The target is a glutathione S-transferase family protein from Hyphomonas sp.

Target sequence: MITLYGWGPVFDCPSPSNYVMKTDIQLQMLGLDFDRAIADLESVPKHKAPYVMDGDTLVQVSNFIRAHFERMLGKSLDAGLTDEQRAASWALKRMQLAEWGLQALAIQLAAKPFLFGDRPTAADASVSAVLISCATEFFETPLSDLLRDHTNLVGYMDRMTTQYFAKNRWPVSEMA

Starting binder: MEEIKEEIKTFLSDVQILAKFNPGDKLILEAVSEAKAVLESGDEKKFEEFKKKWRSEAHKIFS

Here is the predicted structure of the unmutated complex.
Amino acid sequence: MITLYGWGPVFDCPSPSNYVMKTDIQLQMLGLDFDRAIADLESVPKHKAPYVMDGDTLVQVSNFIRAHFERMLGKSLDAGLTDEQRAASWALKRMQLAEWGLQALAIQLAAKPFLFGDRPTAADASVSAVLISCATEFFETPLSDLLRDHTNLVGYMDRMTTQYFAKNRWPVSEMA
Amino acid sequence: MEEIKEEIKTFLSDVQILAKFNPGDKLILEAVSEAKAVLESGDEKKFEEFKKKWRSEAHKIFS
């Protein structure tokens, strides 16, 4: 049994943590069947979320969680990407979301459904989590206004939210 | 509004877990204090204002 530990939806965001959102999306992209539970930070050495229990095995840190399951399944989220696209993926995941960064994302996305084509890859989990965090109906910030100016990014954010967070699968957090 | 009140209770429960492991973090302590005060007030306008603020600030404490 696989259980993702983190934080569920609050204030119209699928999770208050972009790292929890990223990991949730990546586990879904890998086709894994998993449960979700509110983090019990006392029970884990790093006292941070997200973390995963895979049976009796604890895996902490979002990048190690991805690597663990890619190795177990013999899969890669970036399968089929060229070396150039892998370099672009690395850069996009680290891009600062300001006016220039949003232009670069809009150009990379263009008319495609996902950043590198018809199939989502690792960068889509990272980038969409940050976009969802920044572009809420309750934010009146320069970054949110810039996002609205890039209509393909708005549509992309809606697609990723609908595809990966349509239903709340997290329990209500009253006890860790 | 009952929905917003339940959202604030959920947020408070999550932030209290964080506060246990971050006792000196001023932003986390502010979130706990403000959530408790807003819930005690029962004021729907304050519920909306709290939701608006912490929707934008939550990523700073849950990162």

All structures and binding outcomes here are computer predictions, not measurements.

Does Phe11Ile, at a first-helix binder residue resting on the target's Val10 and Phe11, undermine what the starting design does well? Yes, predicted binding weakens, and the edit is dropped. Isoleucine touches the same residues, but the binder's Arg55 loses its hydrogen bond to the target's Ser133 backbone. A broad ring probably fills this space better.

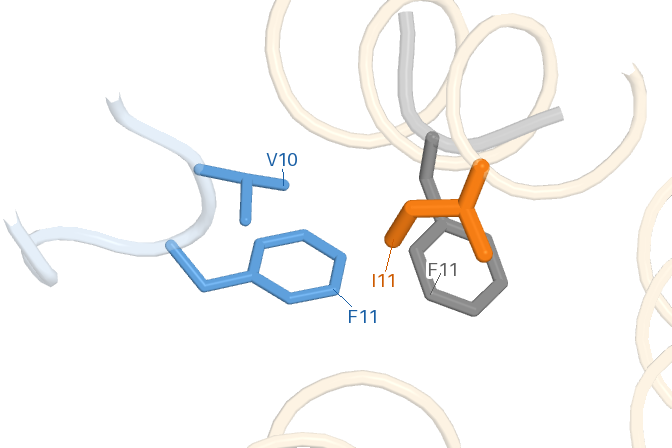
Phe11Ile beside the target's Val10 and Phe11, with the old side chain gray, the new one orange and target residues blue. These views use one predicted model apiece and draw its polar contacts as dashes; the discussion ignores those that don't recur across predictions.

The binder's Arg55, in the third helix, hydrogen-bonds to the target backbone at Phe11, Ile132 and Ser133 and lies against Phe11, Cys13 and Thr136. Is Arg55Lys positive, negative or null for affinity? Negative, the model says, so arginine stays. Lysine touches the target's Phe11 and Phe139 and forms a salt bridge with Asp12, but the backbone bonds vanish. Charge alone apparently cannot replace arginine's branched array of hydrogen-bond donors.

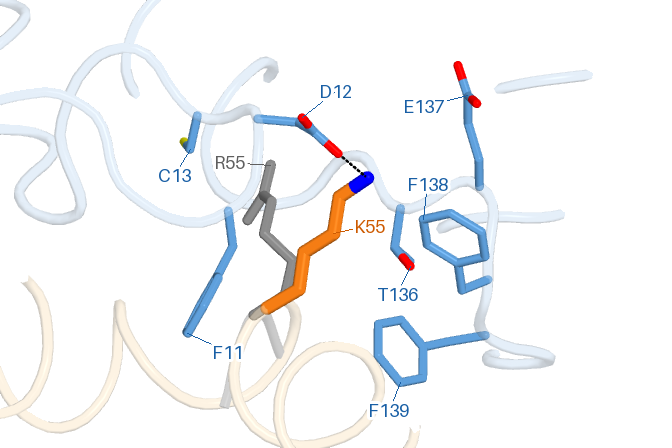
Arg55Lys with the target's Phe11, Asp12, Cys13 and Thr136 to Phe139.

With Ile8Ser, at a first-helix residue touching the target's Phe11, is binding tightened or loosened? Greatly loosened, by the prediction, and isoleucine is kept. The model cannot place the variant reliably, so its contacts are unknown. Small, polar serine plausibly removes essential hydrophobic cover from the target's ring.

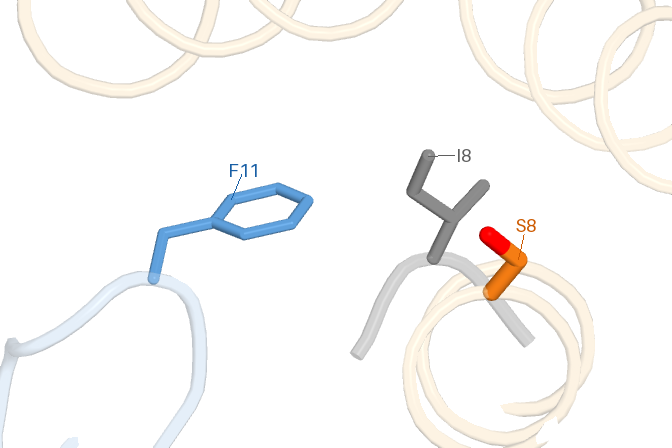
Ile8Ser near the target's Phe11, with the variant laid onto the earlier design's pose.

The binder's Leu18, farther along that helix, leans on the target's Trp7. What is the predicted effect of Leu18Phe? Negative, so leucine remains. Phenylalanine keeps Trp7 and reaches the target's Leu41, but the binder's Ile17 loses touch with Trp7. The larger ring may crowd its neighbor.

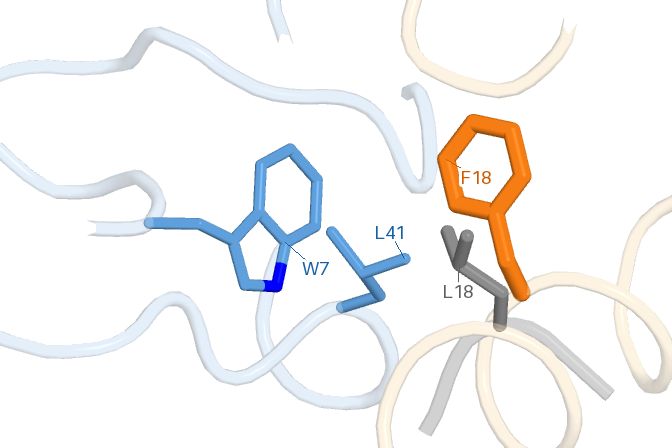
Leu18Phe with the target's Trp7 and Leu41.

Does Phe62Leu, in the binder's tail where the ring meets the target's Trp7, Pro16 and Ser17, undermine the interface? Yes, predicted binding falls sharply, and the edit is discarded. Leucine keeps Trp7 and Pro16 but misses Ser17, and the binder's Phe11 parts from the target's Val10. Flat aromatic rings stack well on tryptophan and proline, which may be what leucine lacks.

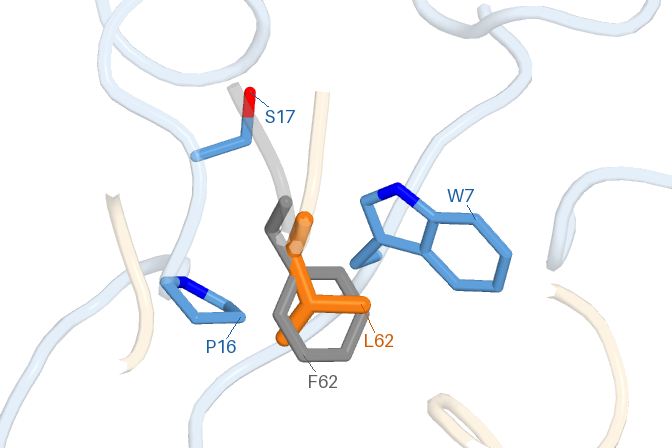
Phe62Leu with the target's Trp7, Pro16 and Ser17.

How does Ser56Ile rate for affinity, at a third-helix position with no consistent target contact? Null, most likely, and it is not adopted. Isoleucine reaches the target's Thr136 and Phe139, but this extra packing seems to count for little in the prediction.

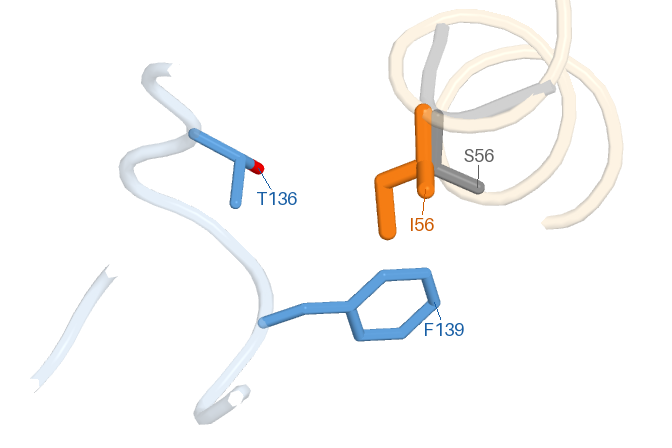
Ser56Ile with the target's Thr136 and Phe139.

The binder's Ala58, in the same helix, only grazes the target's Pro16. Does Ala58Phe tighten or loosen binding? The model expects it to tighten, and this variant becomes the current lead. The ring settles against the target's Val10, Phe11, Cys13 and Pro16, although the binder's Trp54 loses contact with that Phe11. It probably fills a hydrophobic hollow that alanine leaves empty.

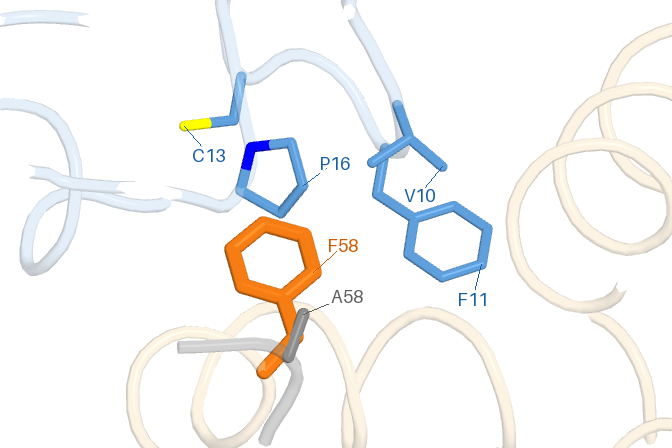
Ala58Phe with the target's Val10, Phe11, Cys13 and Pro16.

The binder's Phe21, in the first helix, lies against the target's Leu41, Glu42 and His47. What is Phe21Gln predicted to do? Neutral, so the current lead stands. Glutamine still packs against Leu41 and Glu42 and hydrogen-bonds to His47. On this partly polar surface, a hydrogen bond may offset the lost ring.

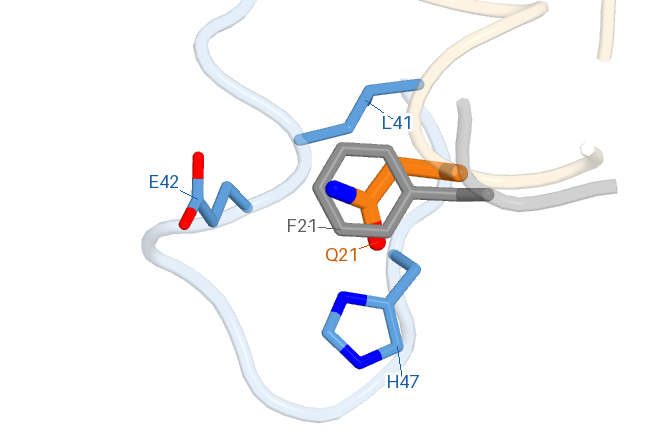
Phe21Gln with the target's Leu41, Glu42 and His47.

Does Lys45Glu, at a third-helix residue with no lasting target contact, undermine the current lead? No, it keeps pace in the model, but is not retained. Glutamate finds no partner either, which probably explains why reversing the charge matters so little.

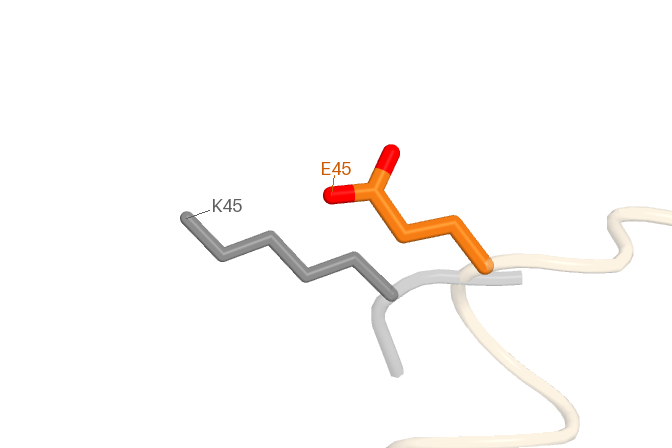
Lys45Glu, with no target residue close enough to be drawn.

The binder's nearby Glu48 just brushes the target's Phe138. Is Glu48Lys positive, negative or null for predicted affinity? Null, and glutamate stays. Lysine makes no regular contact, suggesting that this position lies outside the working interface.

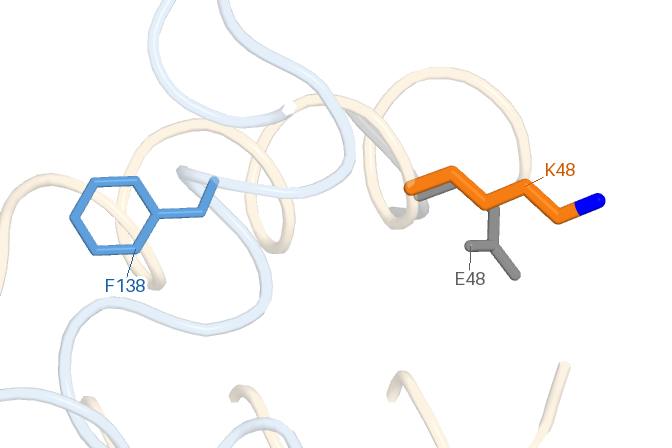
Glu48Lys near the target's Phe138.

With Asp14Tyr, at a first-helix residue touching the target's Trp7, is binding tightened or loosened? Tightened, the prediction says, and the edit joins Ala58Phe in the current lead. Tyrosine packs against the target's Trp7, Gly8, Pro16 and Ile38 and hydrogen-bonds to the Gly8 backbone. The binder's third helix gives up contacts with the target's Thr136 and Phe138, but a ring likely suits this largely nonpolar patch better than a short, charged side chain.

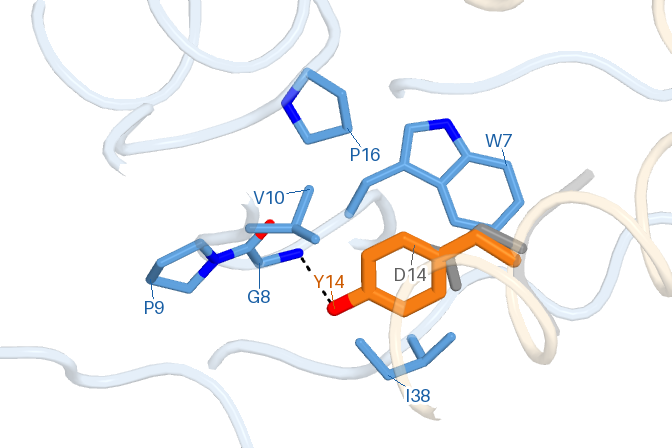
Asp14Tyr with the target's Trp7 to Val10, Pro16 and Ile38.

The binder's Phe50, in the third helix, presses on the target's Phe11. What is the expected effect of Phe50Trp? Negative, so it is set aside. Tryptophan keeps that contact and the binder's Trp54 and Arg55 gain others, but its Ile8 loses the target's Phe11 and its Tyr14 loses Pro16. The extra bulk may disturb a snug cluster.

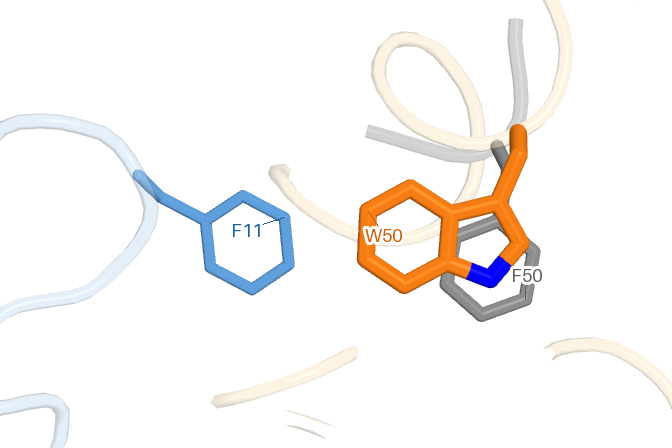
Phe50Trp beside the target's Phe11.

Does Ser56Ala, where the binder's serine now skims the target's Glu137, undermine the current lead? No, predicted binding holds level, and serine is kept. Alanine touches the target's Phe139, while a few contacts shift elsewhere. Together with the isoleucine trial, this suggests a tolerant position.

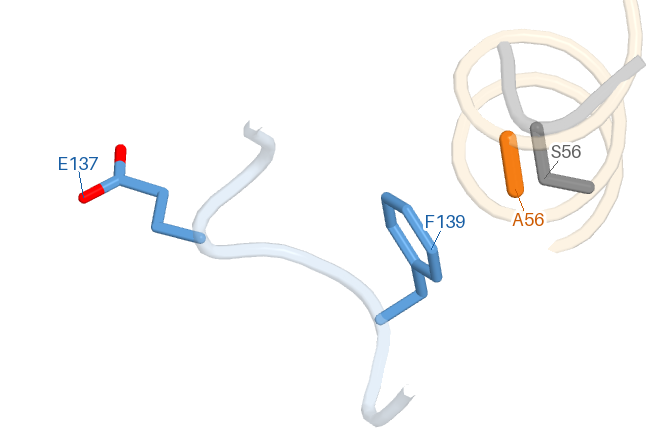
Ser56Ala with the target's Glu137 and Phe139.

How does Phe21Tyr rate, adding a hydroxyl to the binder ring that meets the target's Leu41, Glu42 and His47? Null for predicted affinity, leaving the current lead unchanged. Tyrosine keeps those partners. The binder's Ile17 gains the target's Asp40 while its Lys20 loses a salt bridge to Glu42, perhaps an even trade.

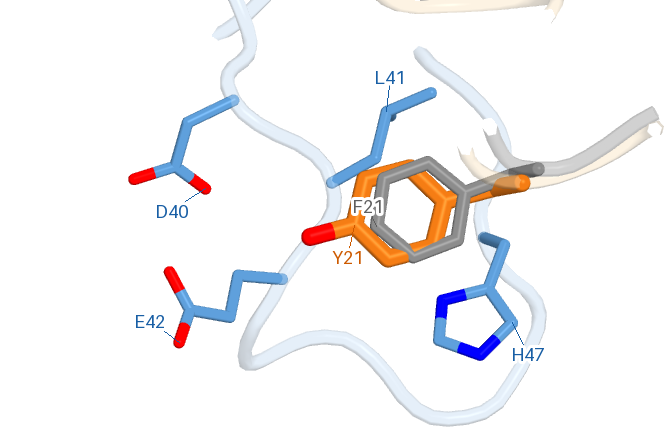
Phe21Tyr with the target's Asp40, Leu41, Glu42 and His47.

The binder's Tyr14 touches the target's Trp7, Gly8, Pro16 and Ile38 and hydrogen-bonds to the Gly8 backbone. Does Tyr14Phe tighten or loosen binding? Seemingly neither, in the model, so tyrosine stays. Phenylalanine loses the hydrogen bond and Pro16, while the third helix regains the target's Thr136 and Phe138. The ring, more than the hydroxyl, therefore seems to explain the earlier gain.

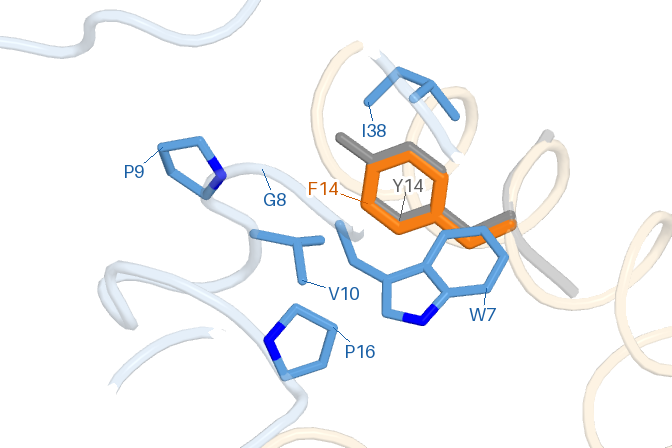
Tyr14Phe with the target's Trp7 to Val10, Pro16 and Ile38.

The binder's Phe58 sits among the target's Val10, Phe11, Cys13 and Pro16. What is the predicted effect of Phe58Met? Neutral, and phenylalanine remains. Methionine reaches the same residues, and the binder's Trp54 regains the target's Phe11. Hydrophobic bulk appears to suffice here, aromatic or not.

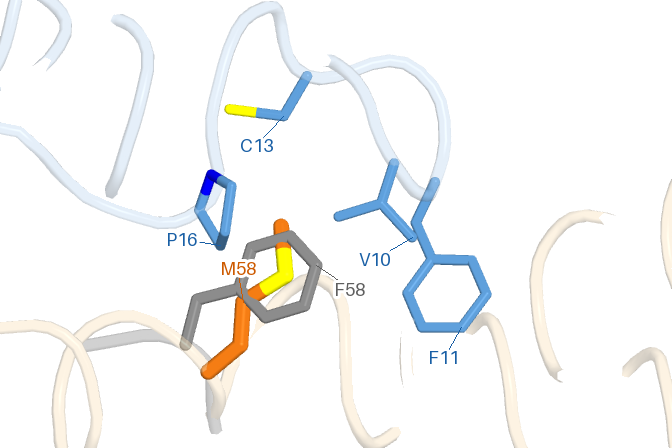
Phe58Met with the target's Val10, Phe11, Cys13 and Pro16.

Does Phe58Tyr, in that same hollow, undermine the current lead? No, it is predicted to keep pace, though it is not carried forward. Tyrosine loses the target's Cys13 but keeps Val10, Phe11 and Pro16 and hydrogen-bonds to the Val10 backbone. Finding a partner may be what makes the hydroxyl tolerable.

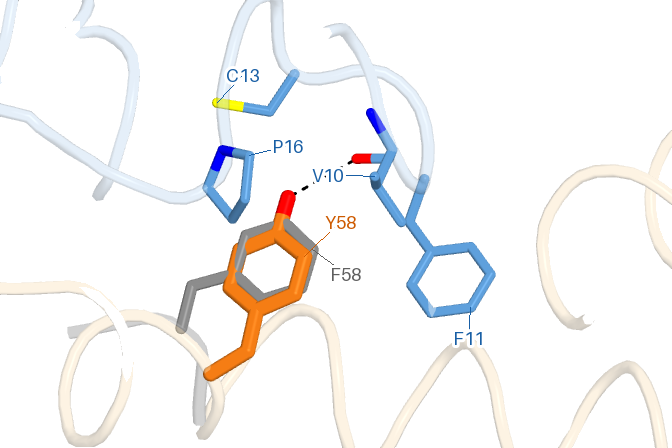
Phe58Tyr with the target's Val10, Phe11, Cys13 and Pro16.

Is Phe21Asn, replacing the binder ring beside the target's Leu41, Glu42 and His47, positive, negative or null for affinity? Null, by the prediction, so the current lead holds. Asparagine packs against Leu41 and Glu42 and hydrogen-bonds to His47 and the Glu42 backbone. Polar bonds again seem able to stand in for ring packing.

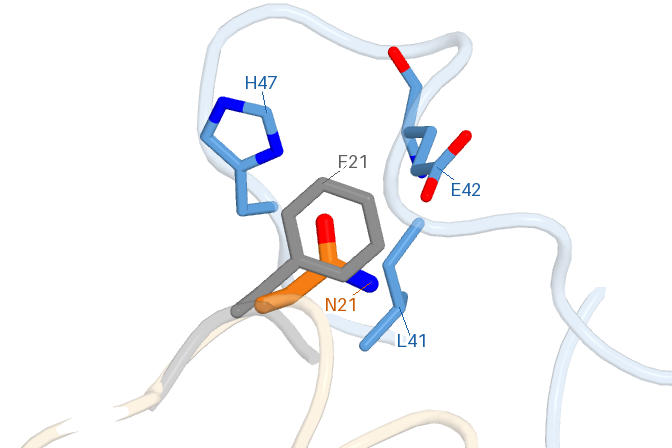
Phe21Asn with the target's Leu41, Glu42 and His47.

The best design overall carries Ala58Phe and Asp14Tyr. It is predicted to bind far better than the starting design, with a confidently modelled interface.

Final binder: MEEIKEEIKTFLSYVQILAKFNPGDKLILEAVSEAKAVLESGDEKKFEEFKKKWRSEFHKIFS

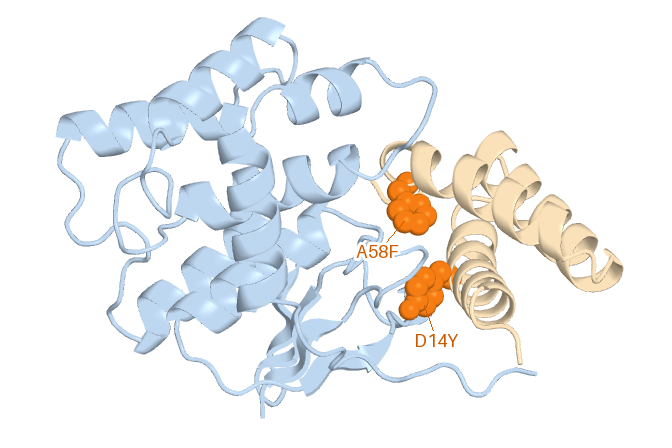
The final complex, with the target pale blue, the binder pale orange and the side chains that differ from the start as orange spheres.

The predictions favor a binder that covers the target's nonpolar stretch from Trp7 to Pro16 with well-fitted hydrophobic side chains. Around the target's Phe11, they favor the binder's Ile8, Phe11 and Phe50, plus a bulky residue at 58, whether phenylalanine, methionine or tyrosine. Around the target's Trp7, they favor an aromatic ring at binder position 14, leucine at 18 and phenylalanine at 62. Arginine at 55 supplies hydrogen bonds to the target backbone that lysine does not reproduce.

The binder edits to avoid most, by these predictions, are serine at 8 and leucine at 62, followed by isoleucine at 11, lysine at 55 and larger side chains at 18 and 50. Binder position 21 accepts rings or amides alike, and the changes tried at 45, 48 and 56 make little predicted difference.